# Shaping a minibinder against an acyl-CoA thioesterase

A phenylalanine projects from a strand of the acyl-CoA thioesterase of Criibacterium bergeronii, our target. A 79-residue helical minibinder starts out lying against this ring, its strand and a neighbouring helix.

Target: MKKRHSSFIVMSEDLNHHRTLFVGKATMWLMETGFMTTAMYKKPEEVVCFAVNMSKFLKPVPSGAIIDYTGQVAHVGKSSVTVYIYGKTFDSDDICIEGLVTYITIDKTTRKKVAHGIVMDEPADEEEVKMRQRALKFLSNSNA

Starting binder: NQQSSFALFPKYFKELQRIAQRFANGEISREEFKREVRRAVEENAGGLEITDEDIELIFRNRLQFARLYAKQQGIPFPQ

This is the structural model for those sequences.
């Protein structure tokens, strides 16, 4: 599936009381990246963010850091698109945040759920296979 | 153009996050948390039909956010 990249600078208004990136802000950026990932397949007015299925905040992120998010569609239902999103600081290969967000496709006039017709393609490489497998594992755990 | 769905997205999720934070901080009960999530989803549905199953899924997801918030704050997670 196509990848979406987004980058953000952690500023003073984005911090918690411990002076690291607030989890609420990091989650908002994760959801925004997932929305823009879905927007590569469906018009933004036809897409509604439905649920954050999972999010993990693995490492604190300091003020002034640059965080790079990457989003990729991991699963599709009839009217749903589930995106895996992960974030890394500019200076590290370690994931500091990751999550799954489900978006629902709608008719912009009736606002009813509609089939989107998006089909999962063949994975481009082993990294994408592993990403899809991790995403499915997280989806299974969200039911617990 | 900020498409309607995208323009409403930050407000809706900020509201759901605040409700989850209130629960994690012990300001509302679990029953109140579920009611507040339902209210926020229904107010922001914009005509989208929302089932009880949809509400339950969204509530479980907001519980997971509340756990992340409590962990980051260094506070115990309420029952």
């Amino acid at each position: 599936m196509k990848k979406r990249h987004s980058s953000f600078i952690v500023m003073s208004e984005d911090l918690n009381h411990h002076r690291t990136l607030f989890v609420g802000k990091a989650t908002m950026w994760l959801m925004e990246t997932g929305f823009m990932t879905t927007a590569m397949y469906k018009k933004p007015e036809e897409v509604v963010c439905f649920a954050v299925n999972m999010s993990k905040f693995l490492k604190p992120v300091p003020s002034g850091a640059i965080i790079d998010y990457t989003g990729q569609v991991a699963h599709v239902g009839k009217s749903s698109v589930t995106v895996y999103i992960y974030g890394k600081t500019f200076d590290s290969d370690d994931i500091c945040i990751e999550g799954l967000v489900t978006y629902i496709t709608i008719d912009k006039t009736t606002r009813k759920k509609v089939a989107h017709g998006i089909v999962m393609d063949e994975p481009a490489d082993e990294e994408e296979v592993k990403m899809r497998q991790r995403a499915l594992k997280f989806l299974s755990n969200s039911n617990a | 153009n900020q498409q309607s769905s995208f323009a409403l997205f930050p407000k809706y999720f900020k509201e759901l996050q605040r409700i989850a934070q209130r629960f994690a901080n012990g300001e509302i009960s679990r029953e109140e948390f579920k009611r507040e999530v339902r209210r926020a989803v229904e107010e922001n549905a914009g005509g989208l039909e929302i089932t009880d199953e949809d509400i339950e899924l969204i509530f479980r997801n907001r519980l997971q956010f509340a756990r992340l918030y409590a962990k980051q704050q260094g506070i115990p997670f309420p029952q």

Every structure and every effect on binding described here comes from computation, with no measurement behind it. Each mutant is compared with the baseline, the best design so far. Substitutions are always in the binder, and the residues they contact are the target's.

## The binder's first and third helices

What should we expect from A7F+Q21M+N61Q+L68I? Ala7 has no lasting contact, Gln21 grazes Phe22, Asn61 packs against Val52 and hydrogen-bonds to its backbone, and Leu68 touches Val23 and Ser55.

Prediction: affinity is about level, and the baseline stays. Phe7 finds no partner, Met21 packs against Phe22, Gln61 keeps the bond while adding Ala51 and Asn53, and Ile68 loses Ser55. Gains and losses may cancel.

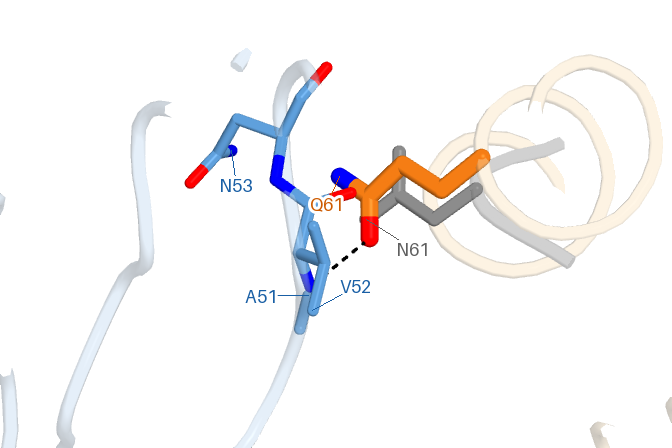
N61Q beside target Ala51, Val52 and Asn53, with the old side chain gray, the new one orange and the target's residues blue. Throughout, dashed lines are the polar contacts of just the one model drawn; the text goes by what most predictions agree on, which may be fewer bonds.

What about P10V, where a proline in the first helix only brushes Met28?

Prediction: affinity rises, and Val10 joins the baseline. It packs against Met28, while binder Tyr12 now reaches the side chain and backbone of target Phe50. Valine offers a greasy surface and the backbone NH that proline lacks, which may seat the helix better.

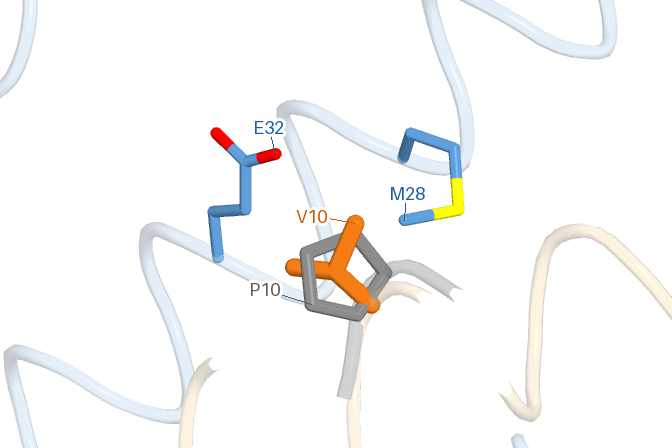
P10V with target Met28 and Glu32.

## The end of the third helix and the connecting loop

Gln72 nestles against Asn16, Phe22 and Val23, hydrogen-bonding to the backbone of Leu21 and Val23. How does Q72R fare?

Prediction: affinity falls steeply, and no reliable complex emerges. A glutamine amide both donates and accepts hydrogen bonds. Arginine's longer, charged side chain only donates, and probably cannot fit the same arrangement.

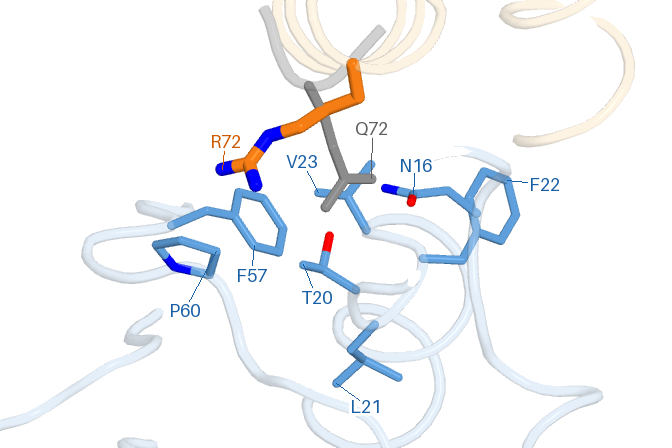
Q72R among target Asn16, Leu21, Phe22 and Val23.

And if Q72A puts a methyl group in place of that same backbone-binding glutamine?

Prediction: again a large fall in affinity, with the binder's placement uncertain. Since a small replacement fares as poorly as a large one, the amide's own interactions probably matter.

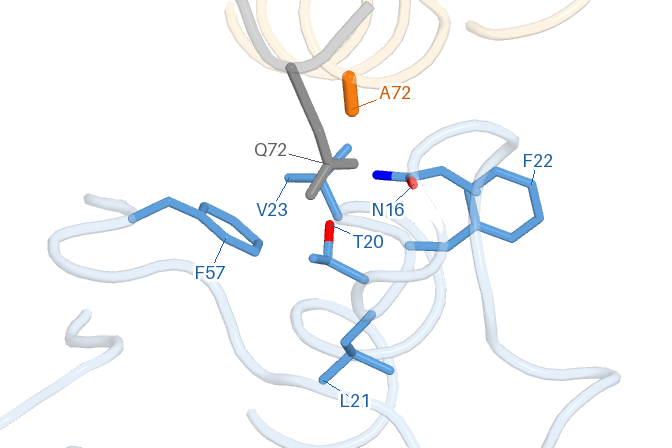
Q72A near target Asn16, Leu21, Phe22 and Val23.

Consider N44Q+L48M+I58Y+Y69F. Asn44 skims Phe50, Leu48 rests on Phe50 and Lys113, Ile58 on Phe50, and Tyr69 on Phe22. What follows?

Prediction: affinity falls sharply, and the model settles on no dependable pose. Tyrosine at 58 might crowd Phe50, but no substitution can be singled out.

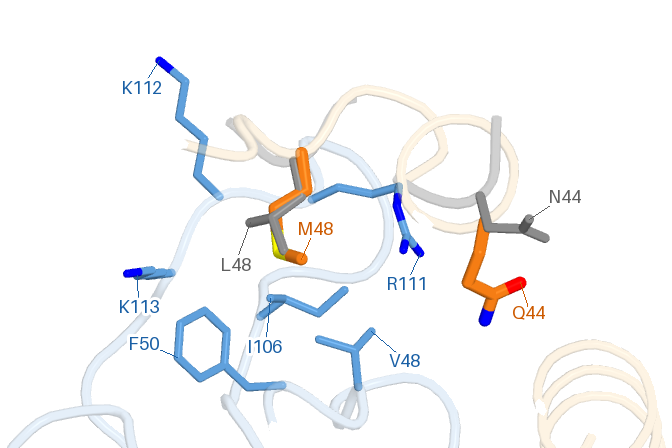
L48M and N44Q around target Val48, Phe50, Arg111 and Lys113.

What does F6Y+F13V+L16F+Q72P do? Phe6 contacts Glu32 and Phe35, Phe13 spans Met28, Met31 and Cys49 through Ala51, Leu16 grazes Phe50, and Gln72 holds the backbone of Leu21 and Val23.

Prediction: affinity falls a long way, with no trustworthy complex to inspect. Losing Gln72 could suffice, given its single mutants, so we learn little about the other positions.

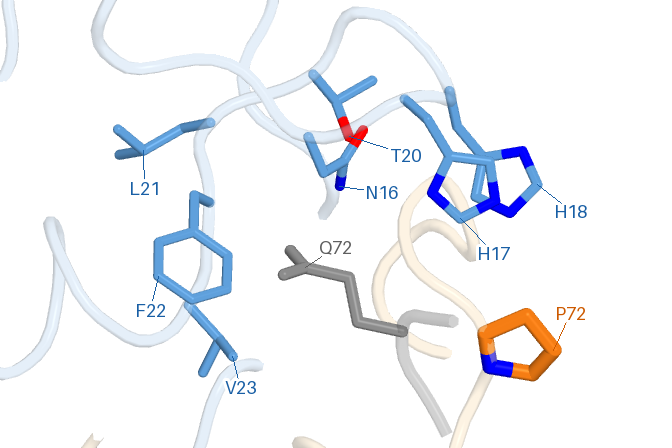
Q72P, laid onto the earlier design's pose, with target Asn16, Leu21, Phe22 and Val23.

## Around the target's strand

Asn44, in the second helix, makes only glancing contact with Phe50. Does N44S matter?

Prediction: affinity is essentially unchanged, and Asn44 stays. Serine just skims Phe50 and Arg111, as suits a position at the rim.

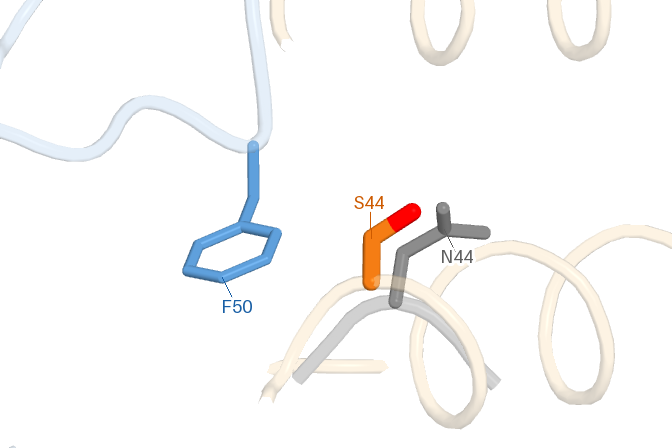
N44S beside target Phe50.

Asn61 now lies against Ala51 and Val52, bonded to the Val52 backbone. What happens when N61G removes its side chain?

Prediction: affinity rises, and Gly61 is carried forward. Glycine scarcely meets Val52 and Asn53, but binder Phe13 gains target Val52 in place of Ala51, and binder Leu57 gains Ala51. The freed space may let the helices settle against the strand, outweighing the lost bond.

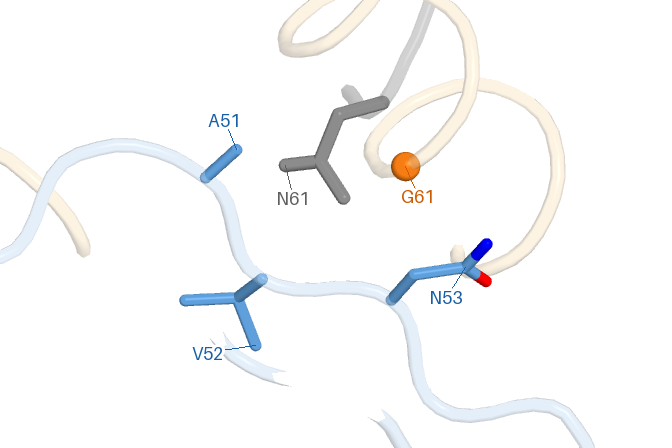
N61G opposite target Ala51, Val52 and Asn53.

Ile58 packs against Phe50 and Ala51. What comes of swapping it for its isomer, I58L?

Prediction: affinity falls, so Ile58 remains. Leucine keeps the same partners, though binder Ile50 slips off target Phe50. That contact also disappears in neutral mutants, so the contacts do not explain this result.

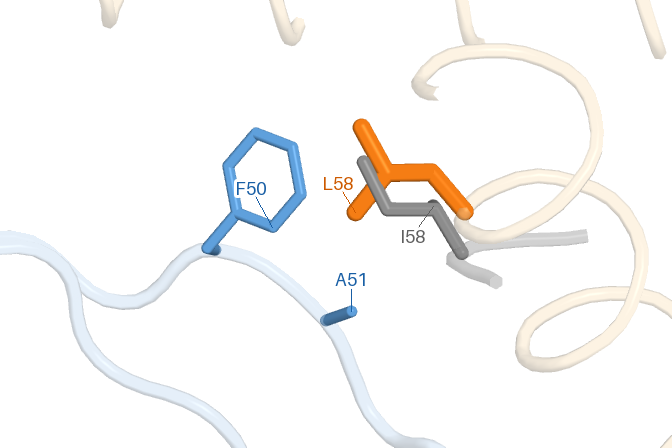
I58L with target Phe50 and Ala51.

Leu57 sits against Ala51 and Phe138. What does L57Y bring?

Prediction: no clear change in affinity, and the baseline holds. Tyrosine adds Phe50, Leu139 and a hydrogen bond to Thr102, while binder Ile58 loses Ala51. Additional contacts need not mean a net gain.

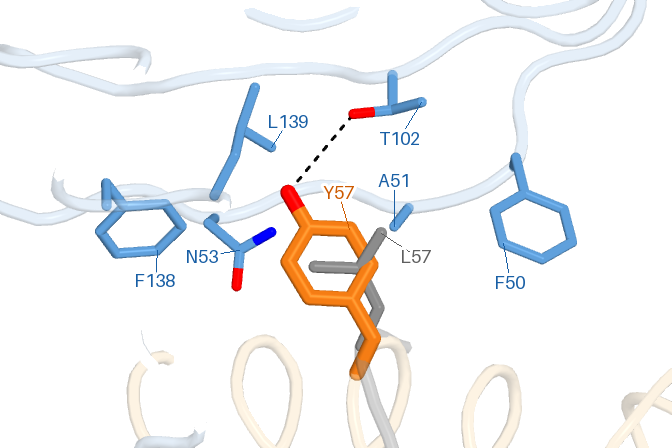
L57Y among target Phe50, Ala51, Thr102, Phe138 and Leu139.

Phe65 covers Val23, Gly24 and Thr27 on the neighbouring helix. How does the target respond to F65I?

Prediction: a large fall in affinity. Isoleucine retains only Thr27, and binder Gln72 loses its hydrogen bond to target Asn16. A glycine leaves a shallow hollow on a helix, which a flat ring probably fills better than a short, branched chain.

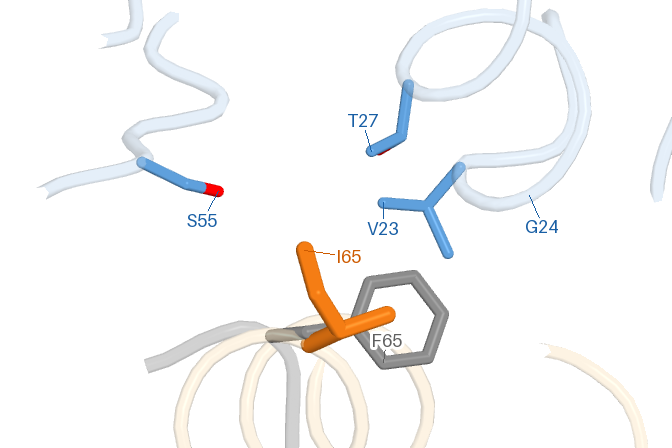
F65I with target Val23, Gly24 and Thr27.

Asp54 touches Phe50 and forms a salt bridge with Lys113. What if D54E lengthens it?

Prediction: affinity holds steady, and Asp54 is retained. Glutamate keeps these interactions, the flexible lysine presumably accommodating either length.

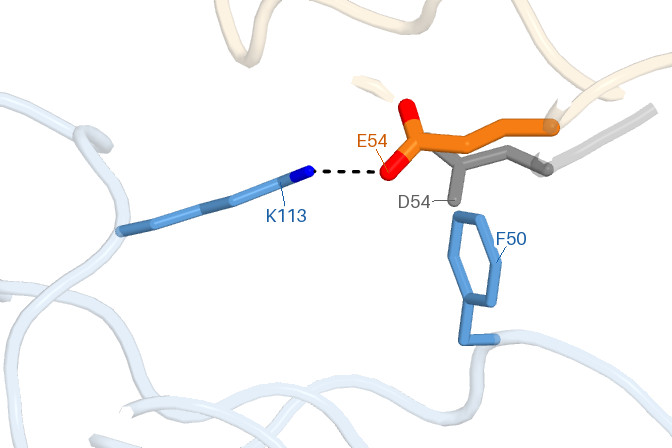
D54E with target Phe50 and Lys113.

Arg62 hydrogen-bonds to the backbone of Val52. Where does R62N leave us?

Prediction: at about the same affinity, with the baseline unchanged. Asparagine makes no lasting target contact, which suggests that the arginine's bond contributes little.

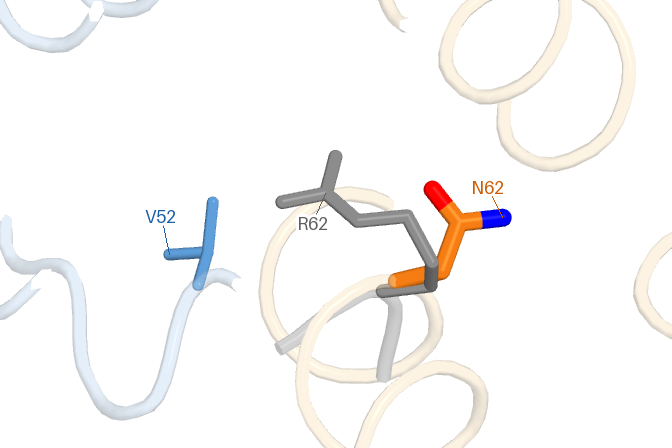
R62N near target Val52.

Return to Leu57, against Ala51 and Phe138. What is the effect of L57M?

Prediction: affinity barely moves, and leucine stays. Methionine only brushes Ala51 and Asn53. Like the tyrosine mutant, this suggests a tolerant position.

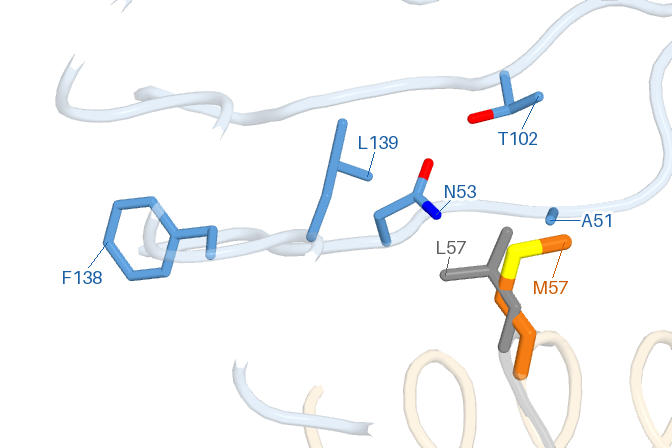
L57M near target Ala51, Asn53, Phe138 and Leu139.

## The first helix and its neighbours

Take F13L+K14R+A45L+L57F. Phe13 contacts Met28, Met31, Cys49, Phe50 and Val52, Lys14 and Ala45 have no lasting partners, and Leu57 meets Ala51 and Phe138. Which way does it go?

Prediction: affinity rises, and all four substitutions enter the baseline. Leu13 keeps the methionines and Val52, Arg14 grazes Met28, Leu45 reaches Val48 and Phe50, and Phe57 meets Phe50, Ala51, Asn53 and Leu139. Better hydrophobic cover of the strand is plausible, but the credit cannot be divided.

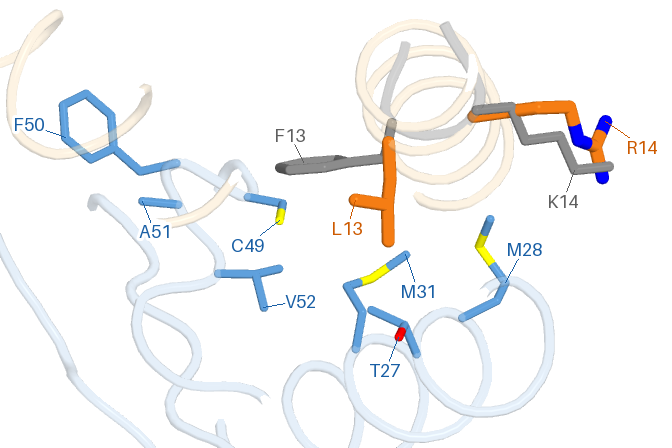
F13L and K14R with target Met28, Met31, Phe50 and Val52.

What of L13F+R14I+L45I+I50L? Leu13 lies on Met28, Met31 and Val52, Arg14 skims Met28, Leu45 covers Val48 and Phe50, and binder Ile50 only grazes target Phe50.

Prediction: affinity falls, and the baseline stands. Phe13 adds Thr27, Ile14 packs on Met28 and Leu50 on Phe50, but Ile45 hardly reaches the strand. Looser packing at 45 or extra bulk at 13 could be responsible, though neither is tested alone.

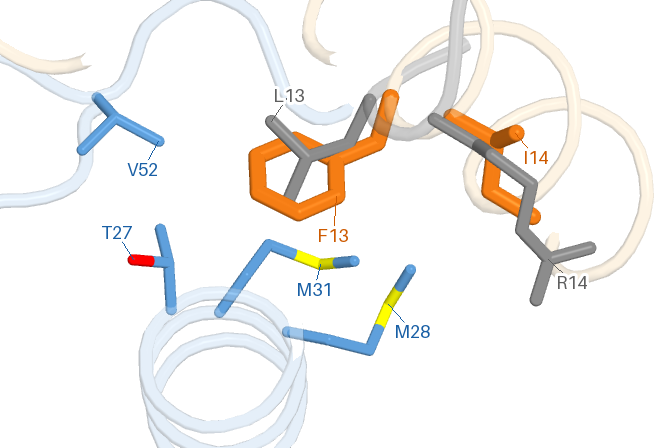
L13F and R14I with target Thr27, Met28, Met31 and Val52.

Phe9 packs against Met31, Phe35 and the stretch from Val47 to Cys49. What does F9N do there?

Prediction: affinity rises, and Asn9 is kept. It gives up Phe35 but hydrogen-bonds to the backbone of Val47 and Cys49, while binder Ser5 bonds to the backbone of target Pro44. The amide probably satisfies strand backbone groups that a ring can only cover.

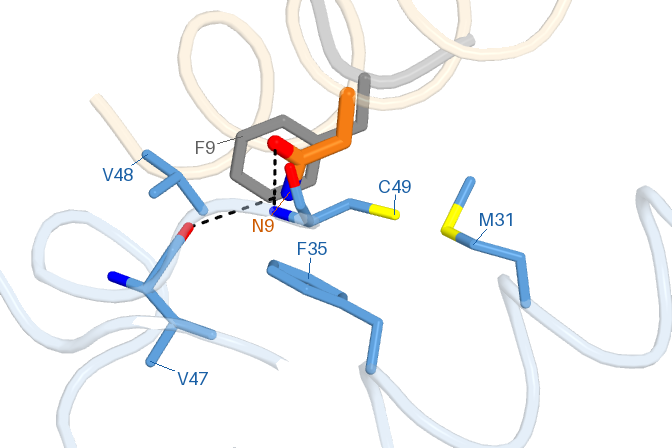
F9N with target Met31, Phe35, Val47, Val48 and Cys49.

## What this target wants

The best design combines F9N+P10V+F13L+K14R+A45L+L57F+N61G, and its predicted affinity is far above that of the starting binder.

Final binder: NQQSSFALNVKYLRELQRIAQRFANGEISREEFKREVRRAVEENLGGLEITDEDIEFIFRGRLQFARLYAKQQGIPFPQ

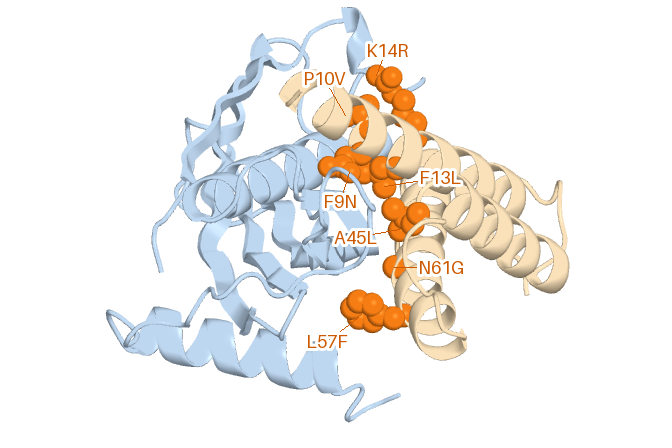
The final complex, with the target pale blue, the binder pale orange and the side chains that differ from the start as orange spheres.

The predictions favor amide side chains where the target exposes backbone: binder Gln72 at Leu21 and Val23, and binder Asn9 at Val47 and Cys49. Between them, they favor the flat ring of binder Phe65 over target Gly24, a small hydrophobic Val10 against target Met28, and glycine at binder position 61, facing the strand.

Around target Phe50, the favored design has hydrophobic Leu45, Phe57 and Ile58, with Leu13 on the nearby methionines, although only Ile58 is supported by a single-substitution comparison. Binder positions 44, 54, 57 and 62 tolerate the single changes tried. The predictions argue against replacing Gln72, trading Phe65 for isoleucine or Ile58 for leucine, and assuming that more contact means tighter binding.